Mutating a helical minibinder against a DUF1508 domain-containing protein

The target, a DUF1508 domain-containing protein from Gammaproteobacteria: MSRFELNKSDDGKFNFSLKGDNGETLLVNSKPYFSKGSAMSDISSIRNNCEYEDRYERKEANGKYFFNLQAANHAVLGVSEEYPNEQMLEDAIALAKSQGTTGDIQASA

The starting minibinder, 78 residues long: QPVSEYREFAEEFYKEYLELTAQGGLGPETQEEFNEELQHFEAQMMEEMETRGGSEEDKELFRRILEALRELRRRLRQ

Predicted starting complex, target first:
């Protein structure tokens, strides 16, 4: 099952990742959070936004492909890892759309 | 998200602010990063308030939470 993982790193900041059904990382936070509540708020926003095509900003740099997921107000909610081609990028977006609505959160902090 | 959860999220921000200032304050870069995160959180709350159908009581609670966060941001700039 897909889930969000929320972790506190050694520097005291919080990070999340969205793990797909097969364990693949679909989204991560763009910047570490000072506040656990801030991270939780963005996870909630991802659930509300990930189903919509117009919330995905596709990017290319140095021969690699990645995307940002945005809220309706254009705030970045999460970023993907880098993919070697457009097909893998589009597959990842399709998975984020279908699996980012998960209510399952695994928090270590 | 229930409005009560946004209150808890805001309380987490306030706790983090107190902890950082007790450790000898924020340097300019850390202060800017904290302010950016707080601004982002406020923007997401405003979006939720505007798109949320709800009672006048819910809207008033959102306004109070936003006011508390704006006060926190003013303290950061001092």
């Amino acid at each position: 099952m897909s889930r969000f993982e929320l972790n506190k790193s050694d520097d005291g900041k919080f990070n999340f990742s969205l793990k797909g059904d097969n364990g693949e990382t679909l989204l991560v936070n763009s910047k570490p959070y000072f506040s656990k509540g801030s991270a939780m708020s963005d996870i909630s926003s991802i659930r509300n936004n990930c189903e919509y095509e117009d919330r995905y900003e596709r990017k290319e740099a140095n021969g690699k492909y990645f995307f940002n997921l945005q809220a309706a107000n254009h705030a970045v909610l999460g970023v993907s890892e880098e993919y070697p081609n457009e097909q893998m990028l589009e597959d990842a977006i399709a998975l984020a759309k279908s699996q980012g609505t998960t209510g399952d959160i695994q928090a270590s902090a | 998200q229930p409005v009560s959860e946004y209150r808890e999220f805001a309380e987490e921000f306030y706790k983090e602010y107190l902890e950082l200032t007790a450790q000898g304050g924020l340097g300019p870069e850390t202060q800017e990063e904290f302010n950016e995160e707080l601004q982002h959180f406020e923007a997401q709350m405003m979006e939720e308030m505007e798109t949320r159908g709800g009672s006048e009581e819910d809207k008033e609670l959102f306004r109070r939470i936003l006011e508390a966060l704006r006060e926190l941001r003013r303290r950061l700039r001092q």

The site centred on a serine-rich target helix running from Lys36 to Asn49, flanked by target loops carrying Tyr33, Phe34 and Ser35, and Ala72, Asn73 and Val76. The binder met it with its first two helices. All structures and all effects on binding described here were computed, not measured. Below, target residues are always labelled as such, and all others belong to the binder.

1. The first mutant combined Glu16 to Ile, Phe34 to Ile and Gln44 to Ser. Glu16 in helix 1 and Phe34 in helix 2 had rested against target Phe34, while Gln44 hydrogen-bonded to target Ser45 and Asn73. The set was predicted to be damaging. Both isoleucines still met target Phe34, but Ser44 only grazed target Ser41 and Asp42, perhaps being too short to replace the glutamine's bonds.

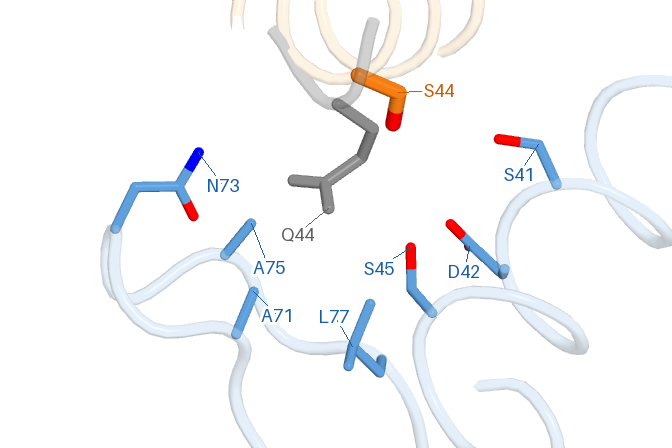
Gln44 to Ser, with the old side chain gray, the new one orange, and target residues including Ser41, Asp42, Ser45 and Asn73 blue. Throughout, dashed lines are the polar contacts of just the one model drawn; only those that persist from model to model count as bonds in the text.

2. Next came Phe13 to Tyr, Glu33 to Ile and Glu37 to Leu. Phe13 had touched target Ser35 and Ser38, and Glu33 had formed a salt bridge with target Lys13. Glu37 had hydrogen-bonded to target Ser38 and the backbone of target Phe34 and Ser35. Predicted to be severely damaging, the mutations left no reliable binding arrangement. Leucine cannot accept side-chain hydrogen bonds, which made the loss of Glu37 one plausible cause.

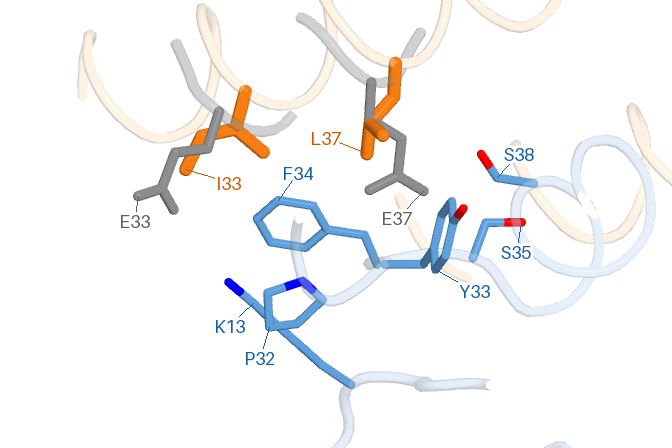
Glu37 to Leu and Glu33 to Ile, overlaid on the earlier pose near target Lys13, Phe34, Ser35 and Ser38.

3. Helix 2 received Glu37 to Met, Gln44 to Asn and Glu47 to Tyr. Glu37 had bonded to the target loop and Gln44 to target Ser45 and Asn73, while Glu47 only brushed target Ala72 and Asn73. This too was predicted to be highly damaging, and the binder could not be placed with confidence. Methionine offered length without a carboxylate, again suggesting a need for polar bonds at position 37.

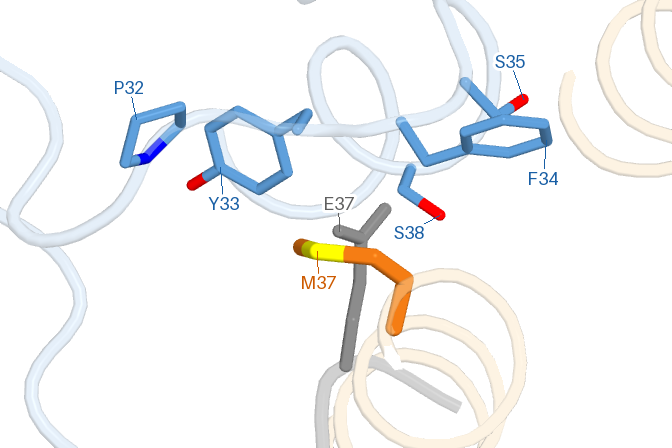
Glu37 to Met beside target Tyr33, Phe34, Ser35 and Ser38.

4. Gln1 to Asn was paired with Glu12 to Met. The N-terminal Gln1 had leaned on target Ser44, and Glu12 in helix 1 had scarcely reached target Ser35 and Gly37. The pair was predicted to be tolerated, with no clear gain, and was not kept. Met12 lay against target Lys36, Gly37 and Met40, while Asn1 made no lasting contact, so gains and losses may have cancelled.

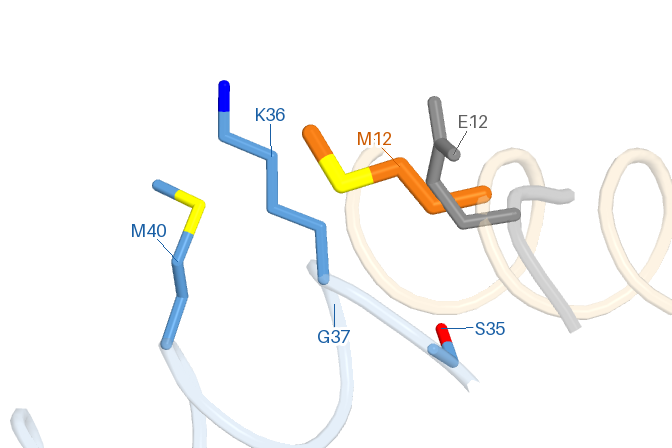
Glu12 to Met near target Ser35, Lys36, Gly37 and Met40.

5. Helix 1 took Phe9 to Gln, Glu12 to Gln and Glu16 to Met. Phe9 had covered target Gly37, Met40 and Ser41, Glu12 had been peripheral, and Glu16 had touched target Phe34. The predicted effect was strongly damaging. Positions 12 and 16 kept similar contacts, but Gln9 reached only target Gly37, bonding to its backbone. That bond probably could not replace the ring's nonpolar cover.

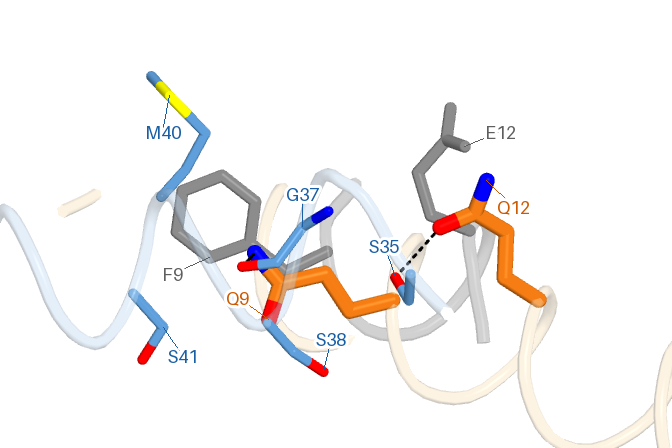
Phe9 to Gln and Glu12 to Gln facing target Ser35, Gly37, Met40 and Ser41.

6. Phe34 to Arg and Glu37 to Gln altered two neighbours of target Phe34, one touching it and the other also bonded to its backbone. The mutations were predicted to be very damaging, and no dependable complex emerged. Glutamine preserves glutamate's shape but not its charge, so the charge may have mattered, although the arginine could also have been responsible.

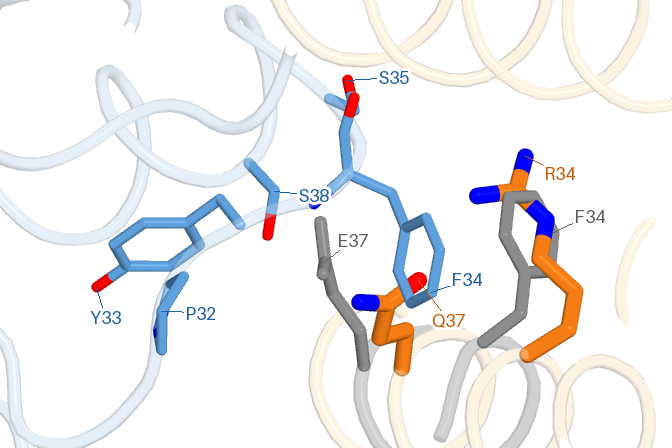
Glu37 to Gln and Phe34 to Arg, superimposed on the earlier pose beside target Tyr33, Phe34, Ser35 and Ser38.

7. This mutant carried Phe13 to Leu, Glu33 to Lys and Glu36 to Ala. Phe13 had sat on target Ser35 and Ser38, and the glutamates had formed salt bridges with target Lys13 and Lys31, respectively. The combination was predicted to be advantageous and became the best design so far. Leu13 touched target Ser35 and made a backbone hydrogen bond to it, Lys33 lay along target Phe34, and Ala36 had no stable partner. The salt bridges were evidently dispensable, and the smaller leucine may have let helix 1 settle more comfortably.

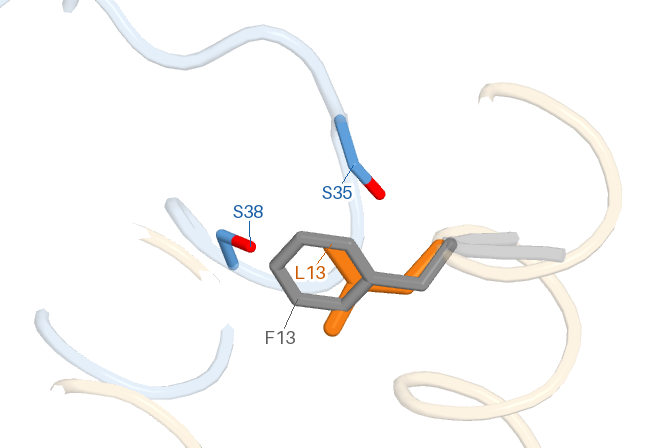
Phe13 to Leu next to target Ser35 and Ser38.

8. On that new background, Glu16 to Asp and Gln44 to Asn each removed one methylene group. Glu16 had touched target Phe34, and Gln44 had bonded to target Asn73. Together they were predicted to be advantageous, and both were carried forward. Asp16 hydrogen-bonded to target Ser35 and the backbone of target Lys36, and Asn44 to target Ser41 and Asp42. Aspartate plausibly suited the start of the target helix, where exposed backbone amides welcome a negative charge.

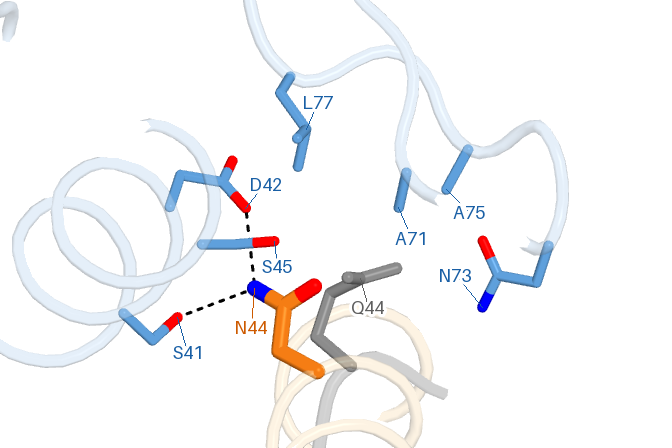
Gln44 to Asn among target Ser41, Asp42, Ser45 and Asn73.

9. Phe9 to Ile came with Glu12 to Val. Phe9 had spanned target Gly37, Met40, Ser41 and Ser44, whereas Glu12 only skimmed target Ser35 through Gly37. The prediction was that this pair would be damaging. Val12 gained packing against target Lys36, Gly37 and Met40, but Ile9 missed target Ser44, and Asp16 lost its bond to target Ser35. A small shift of helix 1 may have outweighed the added packing.

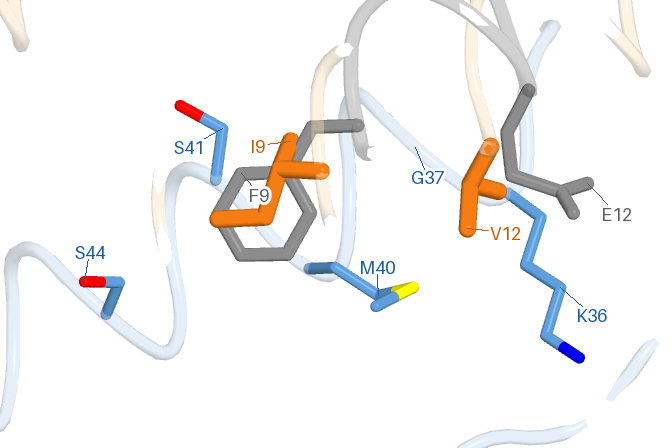
Phe9 to Ile and Glu12 to Val opposite target Lys36, Gly37, Met40, Ser41 and Ser44.

10. Glu12 to Val was then combined with Thr30 to Ala and Asp58 to Glu. Glu12 had been marginal, Thr30 had touched target Phe34, and Asp58 in helix 3 had no regular target partner. These mutations were predicted to be tolerated, leaving the best design so far unchanged. Val12 met target Lys36 and Gly37, Ala30 still reached target Phe34, and Glu58 stayed uninvolved. Valine alone therefore seemed unlikely to explain the previous loss.

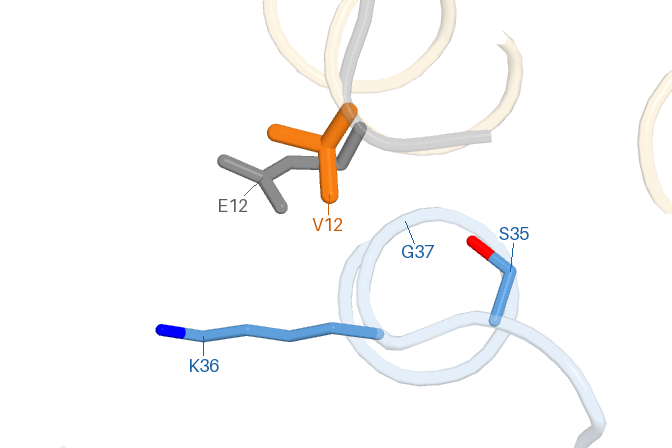
Glu12 to Val beside target Ser35, Lys36 and Gly37.

11. Glu37 to Asp, Phe41 to His and Ala43 to Asp all fell in helix 2. Glu37 had bonded to the target loop, Phe41 had covered target Gly37 and Ser41, and Ala43 had grazed target Asn73. The set was predicted to be severely damaging, with no trustworthy placement of the binder. Aspartate kept the charge at position 37 but may have lacked the reach, though its effect was not isolated.

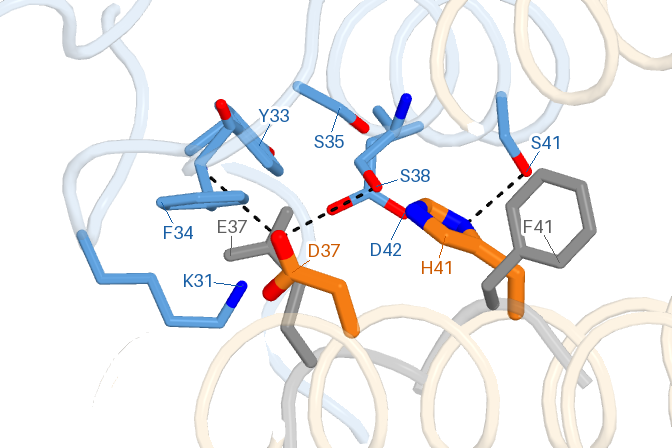
Glu37 to Asp and Phe41 to His near target Phe34, Ser35, Ser38 and Ser41.

12. Phe9 to Ile was paired with His40 to Arg. Phe9 had stretched from target Gly37 to Ser44, and His40 in helix 2 had hydrogen-bonded to target Asp42. Predicted to be advantageous, both mutations entered the best design so far. Arg40 formed a salt bridge with target Asp42 and bonded to the backbone of target Val76. Ile9 rested on target Met40 and Ser41, and Tyr6 gained a bond to target Asn48. The long, cationic arginine was the likelier contributor, given isoleucine's earlier showing, but neither was tested alone.

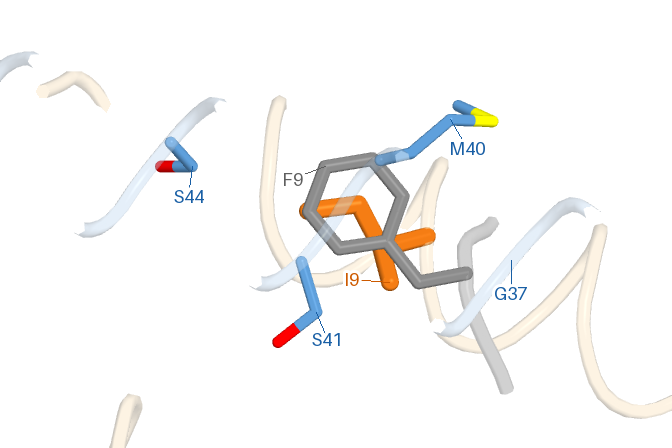
Phe9 to Ile against target Gly37, Met40, Ser41 and Ser44.

13. The next mutant held Tyr6 to Phe, Glu12 to Val and Phe34 to Leu. Tyr6 in helix 1 had bonded to target Ser44 and Asn48, Glu12 had lain against target Lys36, Gly37 and Met40, and Phe34 had touched target Ser35. The outcome was predicted to be damaging. Val12 kept the same partners and Leu34 moved to target Phe34, but Phe6 hardly reached target Ser44, pointing to the missing hydroxyl as a possible cause.

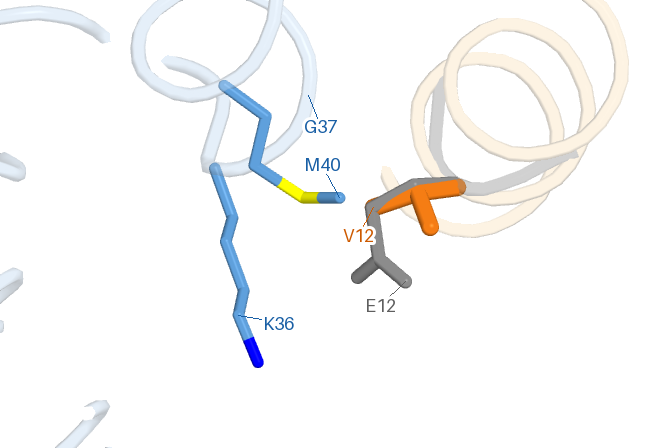
Glu12 to Val alongside target Lys36, Gly37 and Met40.

14. Tyr6 to Phe was also tried with Gly53 to Ile. Tyr6 had bonded to target Ser44 and Asn48, while Gly53 sat in a loop without sustained target contact. Again the pair was predicted to be damaging. Phe6 lost the hydrogen bonds, and Ile53 found no partner. This strengthened the case for the hydroxyl, although replacing a flexible glycine could also have strained the loop.

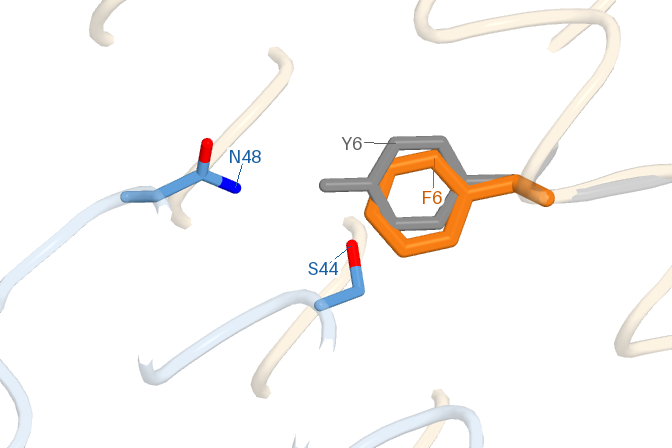
Tyr6 to Phe near target Ser44 and Asn48.

15. Glu12 to Val and Phe34 to Leu were joined by Glu48 to Leu. Glu12 had lain on the start of the target helix, Phe34 had touched target Ser35, and Glu48 in helix 2 had bonded to target Asn48. The trio was predicted to be damaging. Val12 no longer reached target Met40, Leu34 shifted to target Phe34, and neither Leu48 nor Tyr6 bonded to target Asn48. Depriving that amide of polar partners probably contributed.

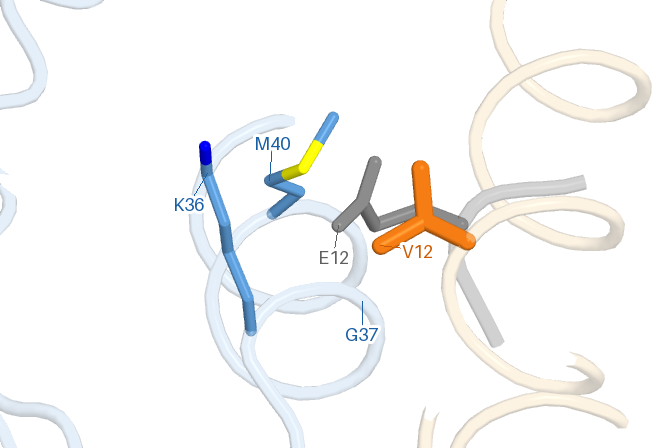
Glu12 to Val shown with target Lys36, Gly37 and Met40.

16. Gln1 to Leu accompanied Ile9 to Phe. Gln1 had touched target Arg47 and bonded to target Asn48, and Ile9 had met target Met40 and Ser41. A strongly damaging effect was predicted. Leu1 moved to target Ser44 and Phe9 lay on target Gly37 and Met40. Glu5 lost its links to target Ser44 and Arg47, and Tyr6 its bond to target Asn48. Since phenylalanine had served in earlier designs, the likely problem was disruption of this polar network, by either mutation or both.

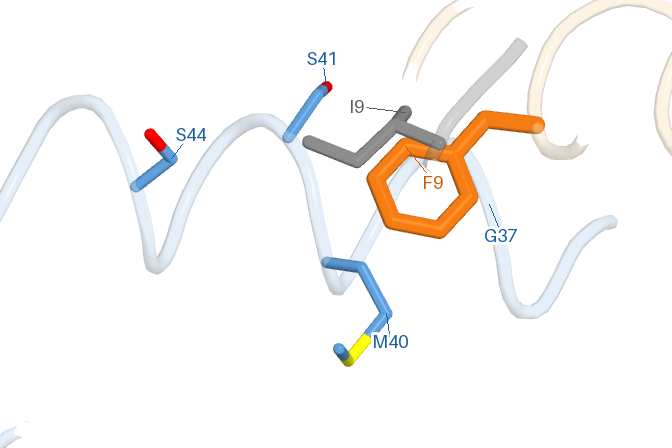
Ile9 to Phe facing target Gly37, Met40, Ser41 and Ser44.

17. Phe34 to Leu was combined with Asn44 to His. Phe34 had contacted target Ser35, and Asn44 had bridged target Ser41 and Asp42. These mutations were predicted to be highly damaging. Leu34 made only glancing contact, His44 bonded to target Ser44 instead, and Glu47 lost its bonds to target Asn49 and Ala72. The bulkier histidine may have displaced this end of helix 2.

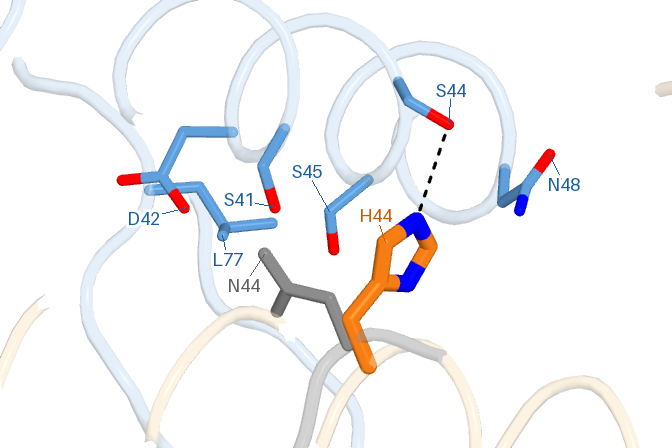
Asn44 to His among target Ser41, Asp42, Ser44 and Ser45.

18. Gln1 to Ser, Lys33 to Ala and Phe41 to His were made together. Gln1 had engaged target Arg47 and Asn48, Lys33 had touched target Phe34, and Phe41 had covered target Ser41. The combination was predicted to be damaging. Ala33 kept its partner and His41 added a hydrogen bond to target Ser41, but Ser1 lost steady contact. The new bond apparently did not compensate for a detached N-terminus or reduced nonpolar surface.

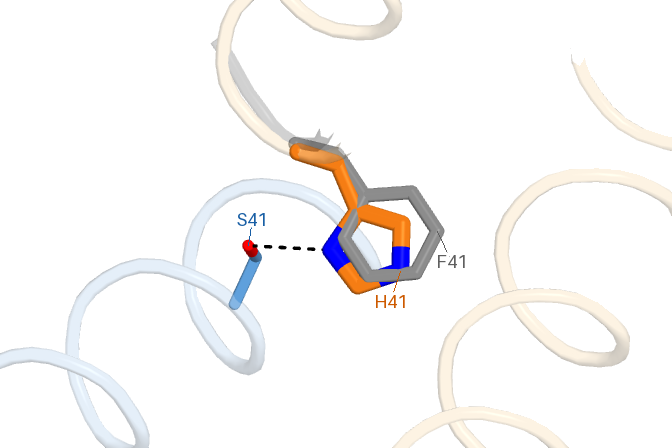
Phe41 to His beside target Ser41.

The best design overall was mutant 12, which carried Phe9 to Ile, Phe13 to Leu, Glu16 to Asp, Glu33 to Lys, Glu36 to Ala, His40 to Arg and Gln44 to Asn. It was predicted to bind far better than the starting design, with a confidently modelled interface.

Its sequence: QPVSEYREIAEELYKDYLELTAQGGLGPETQEKFNAELQRFEANMMEEMETRGGSEEDKELFRRILEALRELRRRLRQ

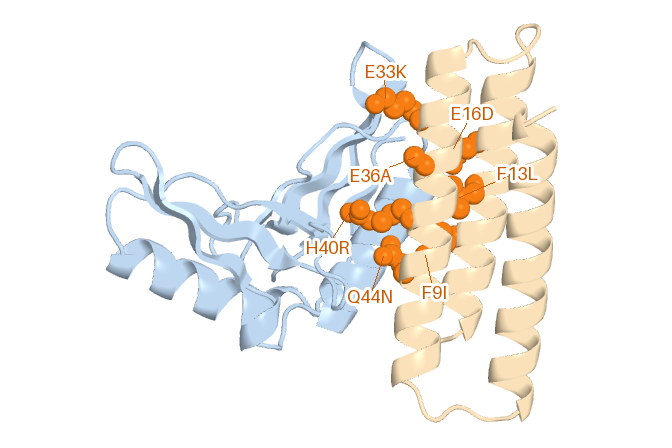
The whole final complex, with the target pale blue, the binder pale orange and side chains that differ from the start as orange spheres.

The predictions favored a binder that met this polar site with hydrogen-bonding groups of suitable length. Glu37 appeared to be the anchor, holding target Ser38 and the backbone of target Phe34 and Ser35. Every mutant replacing it lost a reliable binding arrangement, though each carried other mutations too. Also favored were a short acid at position 16 for the start of the target helix, arginine at 40 for target Asp42, and asparagine at 44 for target Ser41 and Asp42. Gln1, Glu5, Tyr6 and Glu48 supplied polar partners around target Ser44, Arg47 and Asn48.

For packing, the predictions favored nonpolar side chains at positions 9 and 13, with isoleucine at 9 in the company of Arg40, and retention of phenylalanine at 34 and 41. Positions 12 and 30 were more permissive, and the salt bridges to target Lys13 and Lys31 were expendable. The changes to avoid, all inferred from combined mutations, were replacing Glu37, removing the Tyr6 hydroxyl, making position 9 polar, putting serine or histidine at 44, and exchanging the polar partners of target Asn48 for hydrophobic ones.